Mutations in a nanobody directed at coenzyme PQQ synthesis protein D

A helix-borne tyrosine, flanked by a phenylalanine and an exposed strand, marked the site modelled on coenzyme PQQ synthesis protein D from Terrisporobacter. All structures and binding effects described here were predicted by computation, and none was measured.

Target sequence: MKIKKEFCMRNICGENTLVPIGETASSFKGIIKVNHIGSFIWNSLESAKNEDEIVSMVMDKYSLDLREARSDVDGFIKYLKNVNII

Starting nanobody (VHH): QVQLQESGGGLVQAGGSLRLSCAASGFTDDTTQEGWYRQAPGKEREFVAWIVRPILTAYADSVKGRFTISRDNAKNTVYLQMNSLKPEDTAVYYCARLVTEGGGIPMYWGQGTQVTVSS

Computed backbone of the complex, before any changes:
């Protein structure tokens, strides 16, 4: 999947935050905080072939079952699509 | 019969605080996505805050640093803590839930709760 808006990941007070940069900083009116699983999904978006591969990678890395991993990945991706980040 | 019921709205002076609650009932899915939108008179409904638990929270720029979304999984209830309220925060606040099921991901809405911030 292609990330359409530029962000950098920063740890702020123990929380990972996607901070808009460049043109995104003028067009994206909000902030996004993620935990370690969310950071992993974010970092996997452009390298993975599809959502199913991301689900498999999450299951593997965090020992989640399919239902848990699918819910987390689908929720994350749906949100990003709704706000036009991907 | 699925239902989202908001509560905790009311009248508050500028600089004050309110906590909104949204209790979900009747949902059988393993949904992790809930949030808040608001609509002021004569304006379009706008995004306020979103939670994709446990991995993501998001906030509109207009409320960051002042509002906090959280969830009590045992009570199946999502909260919006609103601090440092401004008259511009006056609106009907709606909770929303994305349900991941079958071939669709429908969004369900609550009835709304009025928040009025006086100067």
């Amino acid at each position: 999947m292609k990330i359409k808006k530029e962000f950098c990941m920063r740890n702020i007070c123990g929380e990972n935050t996607l901070v808009p940069i460049g043109e995104t900083a003028s067009s994206f009116k909000g902030i996004i905080k993620v935990n370690h699983i969310g950071s992993f999904i974010w970092n996997s978006l452009e390298s993975a072939k599809n959502e199913d591969e991301i689900v498999s990678m999450v299951m593997d890395k965090y020992s989640l079952d399919l239902r848990e991993a699918r819910s987390d990945v689908d929720g994350f991706i749906k949100y990003l699509k709704n706000v036009n980040i991907i | 019969q699925v239902q989202l019921q908001e509560s905790g709205g009311g009248l508050v002076q500028a600089g004050g605080s309110l906590r909104l609650s949204c209790a979900a009932s009747g949902f059988t899915d393993d949904t992790t996505q809930e949030g808040w939108y608001r609509q002021a008179p004569g304006k379009e409904r706008e995004f306020v805050a979103w939670i994709v638990r446990p991995i993501l929270t998001a906030y509109a720029d207009s409320v960051k640093g002042r509002f906090t979304i959280s969830r009590d999984n045992a009570k199946n209830t999502v909260y919006l803590q609103m601090n440092s309220l401004k008259p511009e925060d006056t609106a009907v606040y709606y909770c929303a839930r994305l349900v991941t099921e079958g071939g669709g991901i429908p969004m369900y809405w609550g009835q709304g709760t009025q928040v009025t911030v006086s100067s």

Residues were numbered sequentially along each chain. In the starting complex, the binder's CDR2 and adjoining framework made backbone hydrogen bonds with target Lys29, Ile31, Lys33 and Asn35, while binder Trp50, Val52 and Leu56 met the tyrosine, Tyr79. Each variant was made from, and compared with, the best design so far, called the incumbent.

1. For the T32L/A58M variant, the predicted strength of binding shrank sharply. Thr32 in CDR1 had grazed target Ser71, and Ala58 in CDR2 had rested against target Ile32. The variant could not be placed reliably, and neither mutation could be blamed alone. The starting design remained the incumbent.

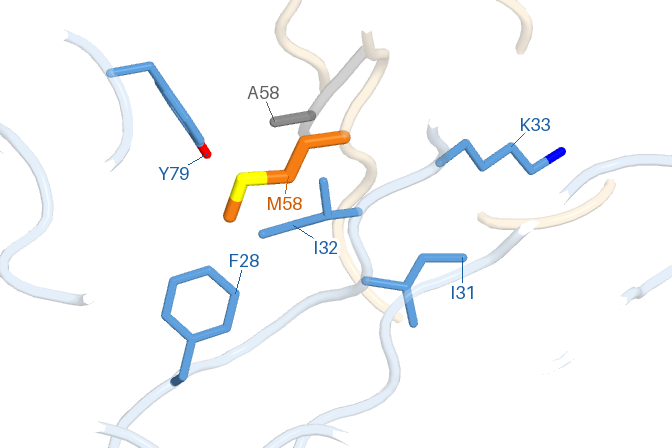
A58M (old side chain gray, new orange) is shown with target Ile31, Ile32, Lys33 and Tyr79 (blue). The close-ups each come from a single predicted structure, whose polar contacts are dashed; a bond that most other predictions lack is treated as absent in the text.

2. Model output for D30T indicated essentially unaltered binding. Asp30 in CDR1 had formed a salt bridge with target Arg67, whereas threonine made no lasting contact, and binder Thr100 now reached target Lys78. The bridge appeared dispensable, and the incumbent stood.

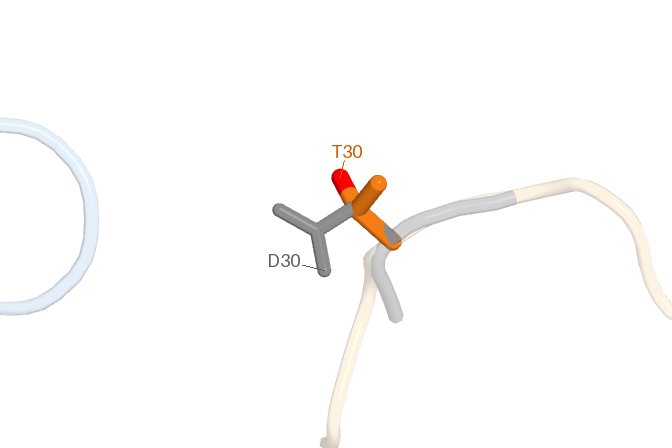
D30T is shown with the old binder laid onto the new pose and no target residue near enough to draw.

3. T32P merited a look because it improved predicted binding. Proline gave up this CDR1 position's marginal contact with target Ser71, which binder Thr31 now met, while binder Tyr59 lost its packing against target Ile31. Proline restricts the backbone and may have helped by shaping the loop. T32P was carried forward.

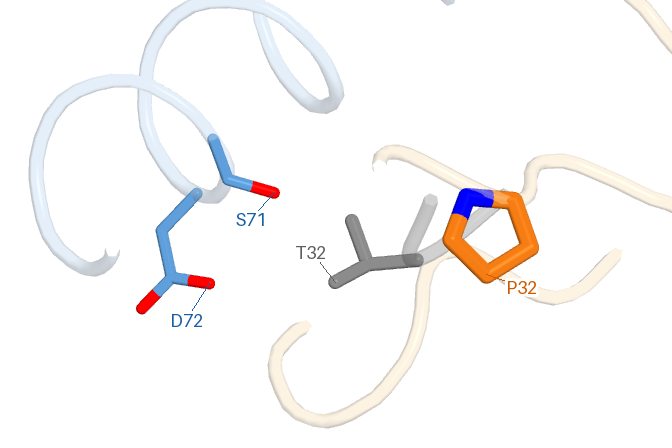
T32P is shown with target Ser71 and Asp72.

4. When A58M was introduced into the incumbent, modelled binding was greatly weakened. No dependable complex emerged. Alanine had sat against target Ile32 where the backbones paired, probably leaving too little room for methionine. This mutation could have sufficed for the loss in variant 1, and it was dropped.

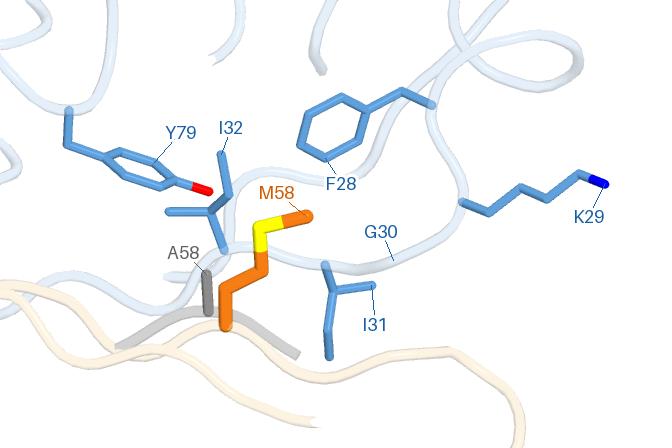
A58M is shown with target Phe28, Ile31, Ile32 and Tyr79.

5. Where L56T was made, the binder's computed affinity slipped. Leu56 in CDR2 had spanned target Ile32, Val34, Phe76 and Tyr79, but threonine reached only Phe76. The shorter, more polar side chain presumably underfilled this hydrophobic patch between strand and helix. Leucine was kept.

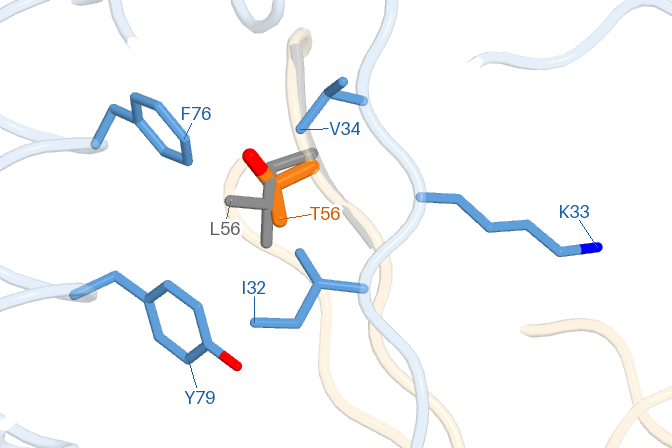
L56T is shown with target Ile32, Val34, Phe76 and Tyr79.

6. For the R53K/L56Y variant, predicted binding strength fell steeply. In CDR2, Arg53 had lacked a stable target partner, while Leu56 had occupied the hydrophobic patch. Tyrosine may have been too bulky there, but the variant's placement was uncertain and the two effects were not separated. Neither mutation was kept.

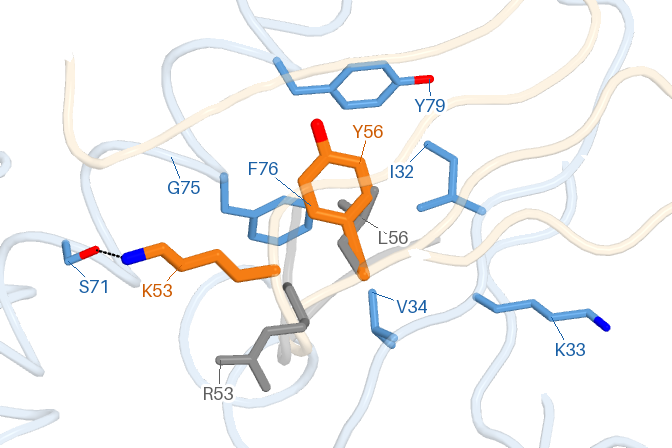
L56Y and R53K are shown with target Ile32, Val34, Ser71, Phe76 and Tyr79.

7. Model output for D30W showed about the same binding. Tryptophan exchanged the CDR1 salt bridge to target Arg67 for packing against Arg67 and Ser71, and binder Tyr59 again leaned on target Ile31. Together with D30T, this suggested a permissive position. The incumbent was unchanged.

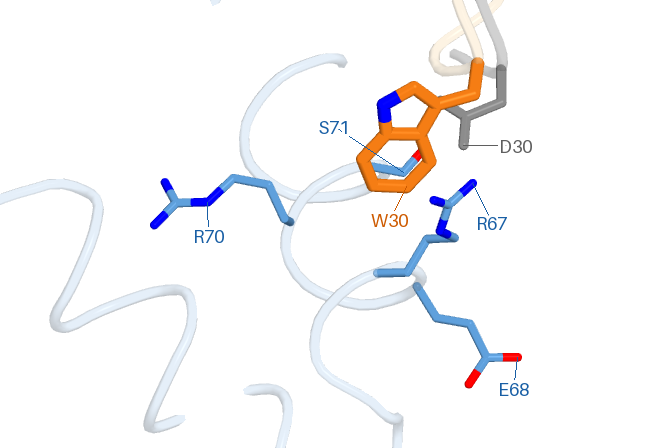
D30W is shown with target Arg67, Glu68, Arg70 and Ser71.

8. I55Q was notable because it severely impaired predicted binding. Ile55 in CDR2 had shared a backbone hydrogen bond with target Asn35 and nestled among Asn35, Ile37, Asp72 and Phe76. Glutamine yielded no convincing complex, plausibly because its amide was ill suited to this partly hydrophobic recess. Isoleucine stayed.

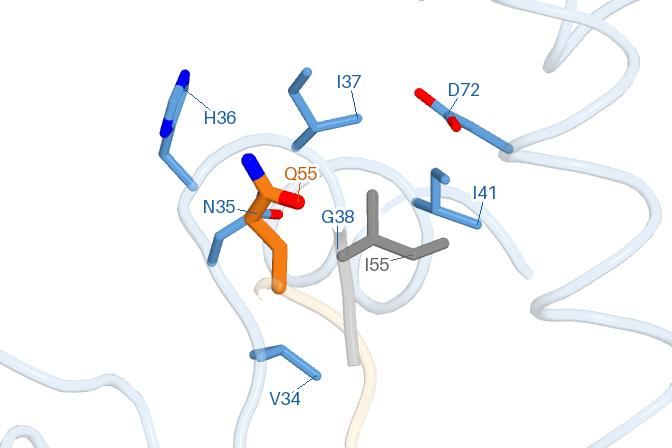
I55Q is shown laid onto the earlier design's pose, with target Val34, Asn35, Ile37 and Asp72.

9. When V52Q and T57D were introduced, computed binding was weakened. Within CDR2, Gln52 kept valine's contact with target Gly75 and added hydrogen bonds to the backbone of Asp72 and Phe76. Asp57 retained the backbone bond to target Lys33 and also lay against it, but binder Ile55 lost its packing against target Asn35. The new contacts may not have repaid the cost of burying polar groups, although neither mutation was isolated. Both were dropped.

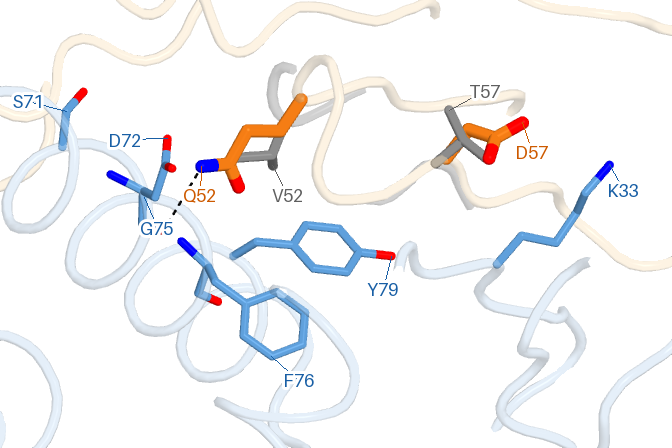
V52Q and T57D are shown with target Lys33, Asp72, Gly75 and Phe76.

10. Where I55G and A58S were made, expected affinity dropped sharply. No bound arrangement could be trusted. Glycine removed the side chain that had reached target Ile37 and Phe76, while serine brought a hydroxyl to the position beside target Ile32. Either CDR2 mutation could have contributed, and the incumbent stood.

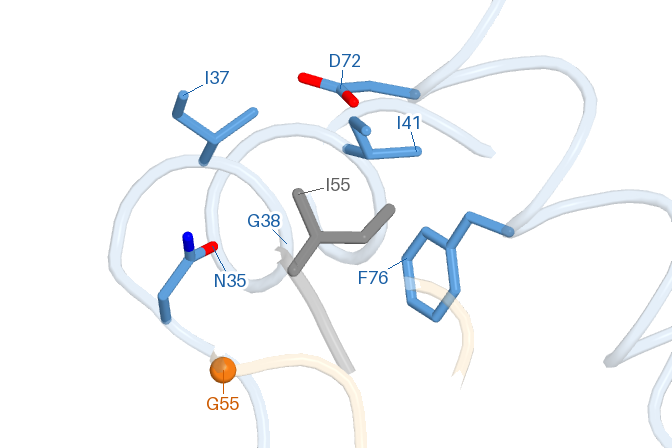
I55G is shown laid onto the earlier design's pose, with target Asn35, Ile37, Asp72 and Phe76.

11. For the P54D variant, the predicted strength of binding grew greatly. This CDR2 position kept its backbone hydrogen bond to target Asn35, although aspartate brought a like charge near target Asp72. Meanwhile, binder Arg53 gained a salt bridge with Asp72 and contact with target Ser71. Removing proline may have freed the loop to engage the helix, outweighing any repulsion. The variant became the incumbent.

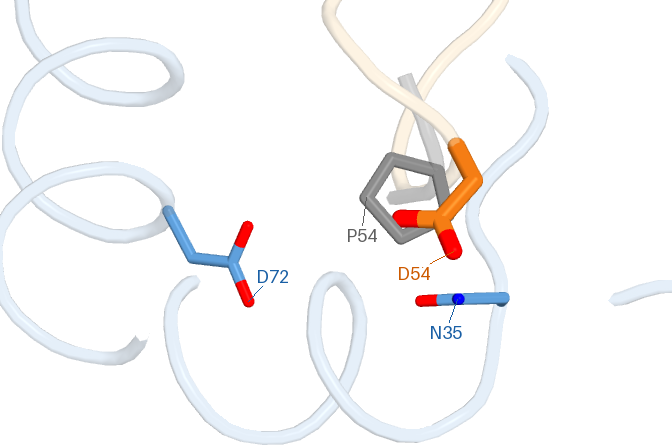
P54D is shown with target Asn35 and Asp72.

12. Model output for I105T indicated impaired binding. Ile105 in CDR3 had made no persistent target contact in the incumbent. Threonine touched target Lys78, while binder Thr100 ceased to do so. This exchange did not readily explain the loss, and isoleucine was retained.

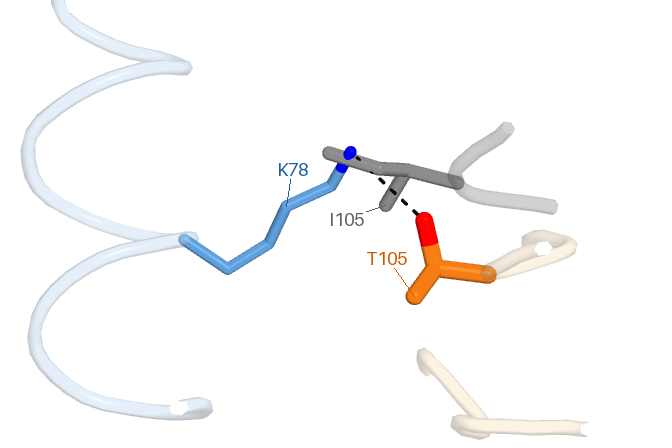
I105T is shown with target Lys78, the old binder laid onto the new pose.

13. Q33N deserved attention because it improved modelled binding. The shorter CDR1 amide preserved the hydrogen bond to the backbone of target Gly75 and added packing against Lys78. Binder Asp29 formed a salt bridge with Lys78 and binder Leu98 met target Asn82, although binder Arg53, Tyr59 and Thr100 lost some packing. A shorter reach perhaps fitted the helix better. Q33N was carried forward.

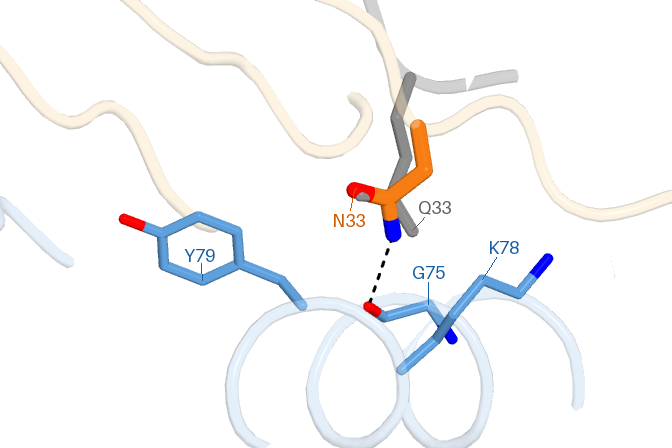
Q33N is shown with target Gly75, Lys78 and Tyr79.

14. When I55V was introduced, predicted binding was weakened. Valine kept the backbone bond to target Asn35 and contacts with Ile37, Asp72 and Phe76, but no longer packed against Asn35. Binder Thr31 gained contacts with target Glu68 and Ser71, while binder Asp29 and Asn33 lost their hold on the helix. Isoleucine's extra carbon apparently helped seat the binder, and it was kept.

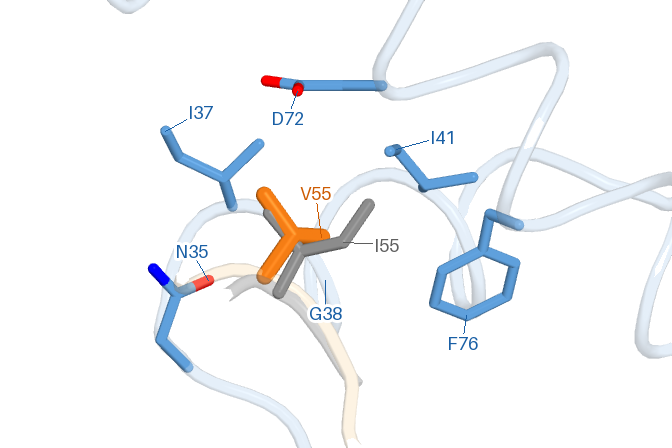
I55V is shown with target Asn35, Ile37, Asp72 and Phe76.

15. Where N33H was made, computed affinity fell markedly. Histidine lay against target Gly75, bonded to the backbone of Ser71 instead, and left Lys78. The binder also lost the Asp29 salt bridge and the contact of Val52 with target Tyr79, despite new packing by Ala58 and Tyr59. The ring was probably too large so close to the helix, and it was not adopted.

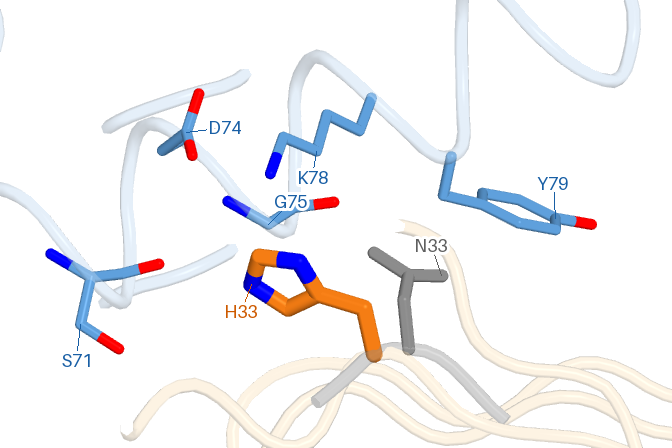
N33H is shown with target Ser71, Gly75, Lys78 and Tyr79.

16. For the D54N variant, the predicted strength of binding persisted. Asparagine made the same backbone hydrogen bond to target Asn35. The benefit of P54D therefore seemed to come from replacing proline with a small polar residue, with little need for negative charge. Asp54 stayed.

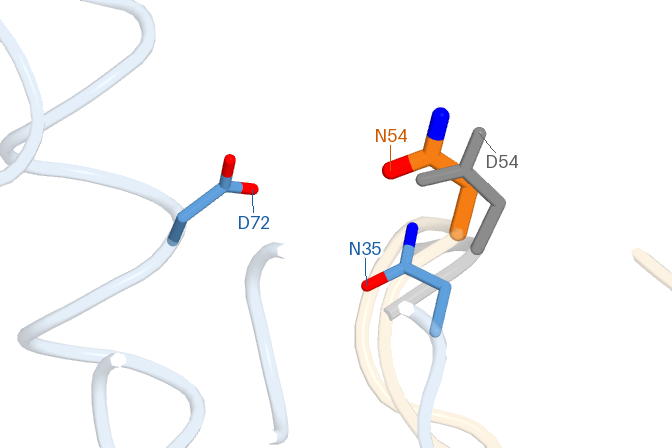
D54N is shown with target Asn35 and Asp72.

17. Model output for T31V showed little change in binding. Packing at this CDR1 position moved from target Gly75 to Ser71, and the salt bridge with target Lys78 passed from binder Asp29 to Asp30. The loop seemed able to trade comparable contacts. The incumbent was retained.

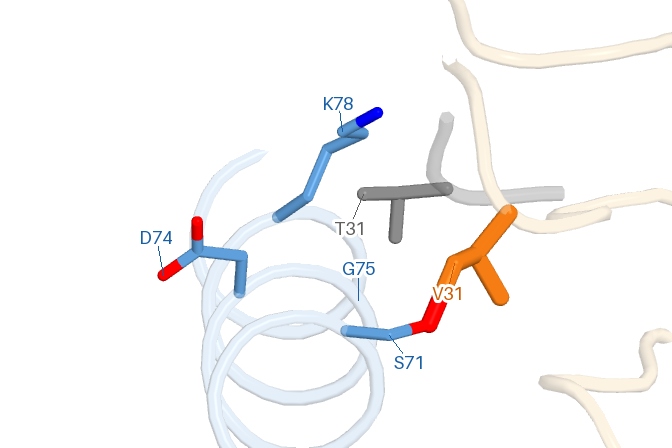
T31V is shown with target Ser71, Asp74, Gly75 and Lys78.

18. N33S/R53K was of interest because it improved predicted binding. Ser33 kept the hydrogen bond to the backbone of target Gly75 and shifted its packing from Lys78 to Gly75. Lys53 preserved the salt bridge with target Asp72, lay against Ser71 and Asp72, and hydrogen-bonded to Ser71. Binder Thr31 gained a backbone bond to target Lys78, while binder Val52 moved from target Tyr79 to Phe76 and binder Ala58 met Tyr79. The smaller side chains may have fitted the helix more closely, though neither could be credited alone. Both were carried forward.

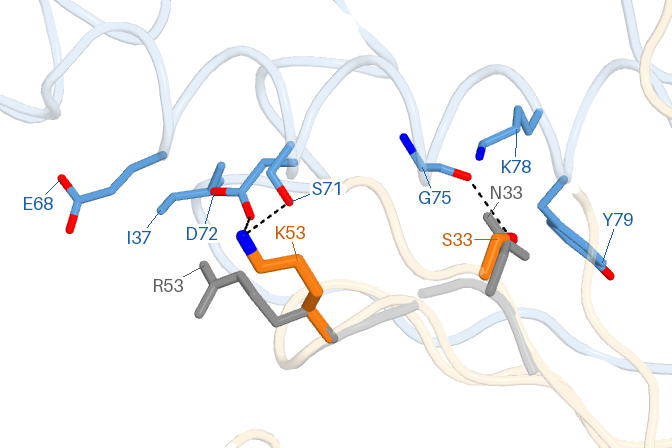
N33S and R53K are shown with target Ser71, Asp72, Gly75 and Lys78.

Variant 18 was the best design overall, combining T32P, Q33S, R53K and P54D. It was predicted to bind far better than the starting nanobody, and its interface was modelled with confidence.

Final sequence: QVQLQESGGGLVQAGGSLRLSCAASGFTDDTPSEGWYRQAPGKEREFVAWIVKDILTAYADSVKGRFTISRDNAKNTVYLQMNSLKPEDTAVYYCARLVTEGGGIPMYWGQGTQVTVSS

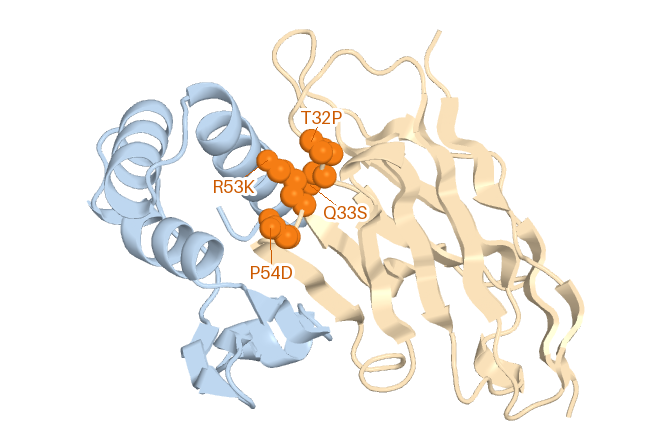
The whole final complex is shown with the target pale blue, the binder pale orange and side chains that differ from the start as orange spheres.

The predictions favored a binder whose CDR2 paired with the target backbone from Ile31 to Asn35 and presented closely fitting hydrophobic side chains: Ile55 toward target Ile37 and Phe76, Leu56 between strand and helix, and a small Ala58 against target Ile32. Binder Trp50 and Val52 covered the helix around target Gly75, Phe76 and Tyr79, and isoleucine was preferred to threonine at binder position 105.

Around this core, the favored binder had proline at 32, a small hydrogen-bonding residue at 33 facing target Gly75, a positive side chain at 53 facing target Asp72, and aspartate or asparagine at 54. Positions 30 and 31 tolerated the replacements tried. The predictions argued against shorter or more polar side chains at 55 and 56, bulky ones at 33 and 58, and proline at 54.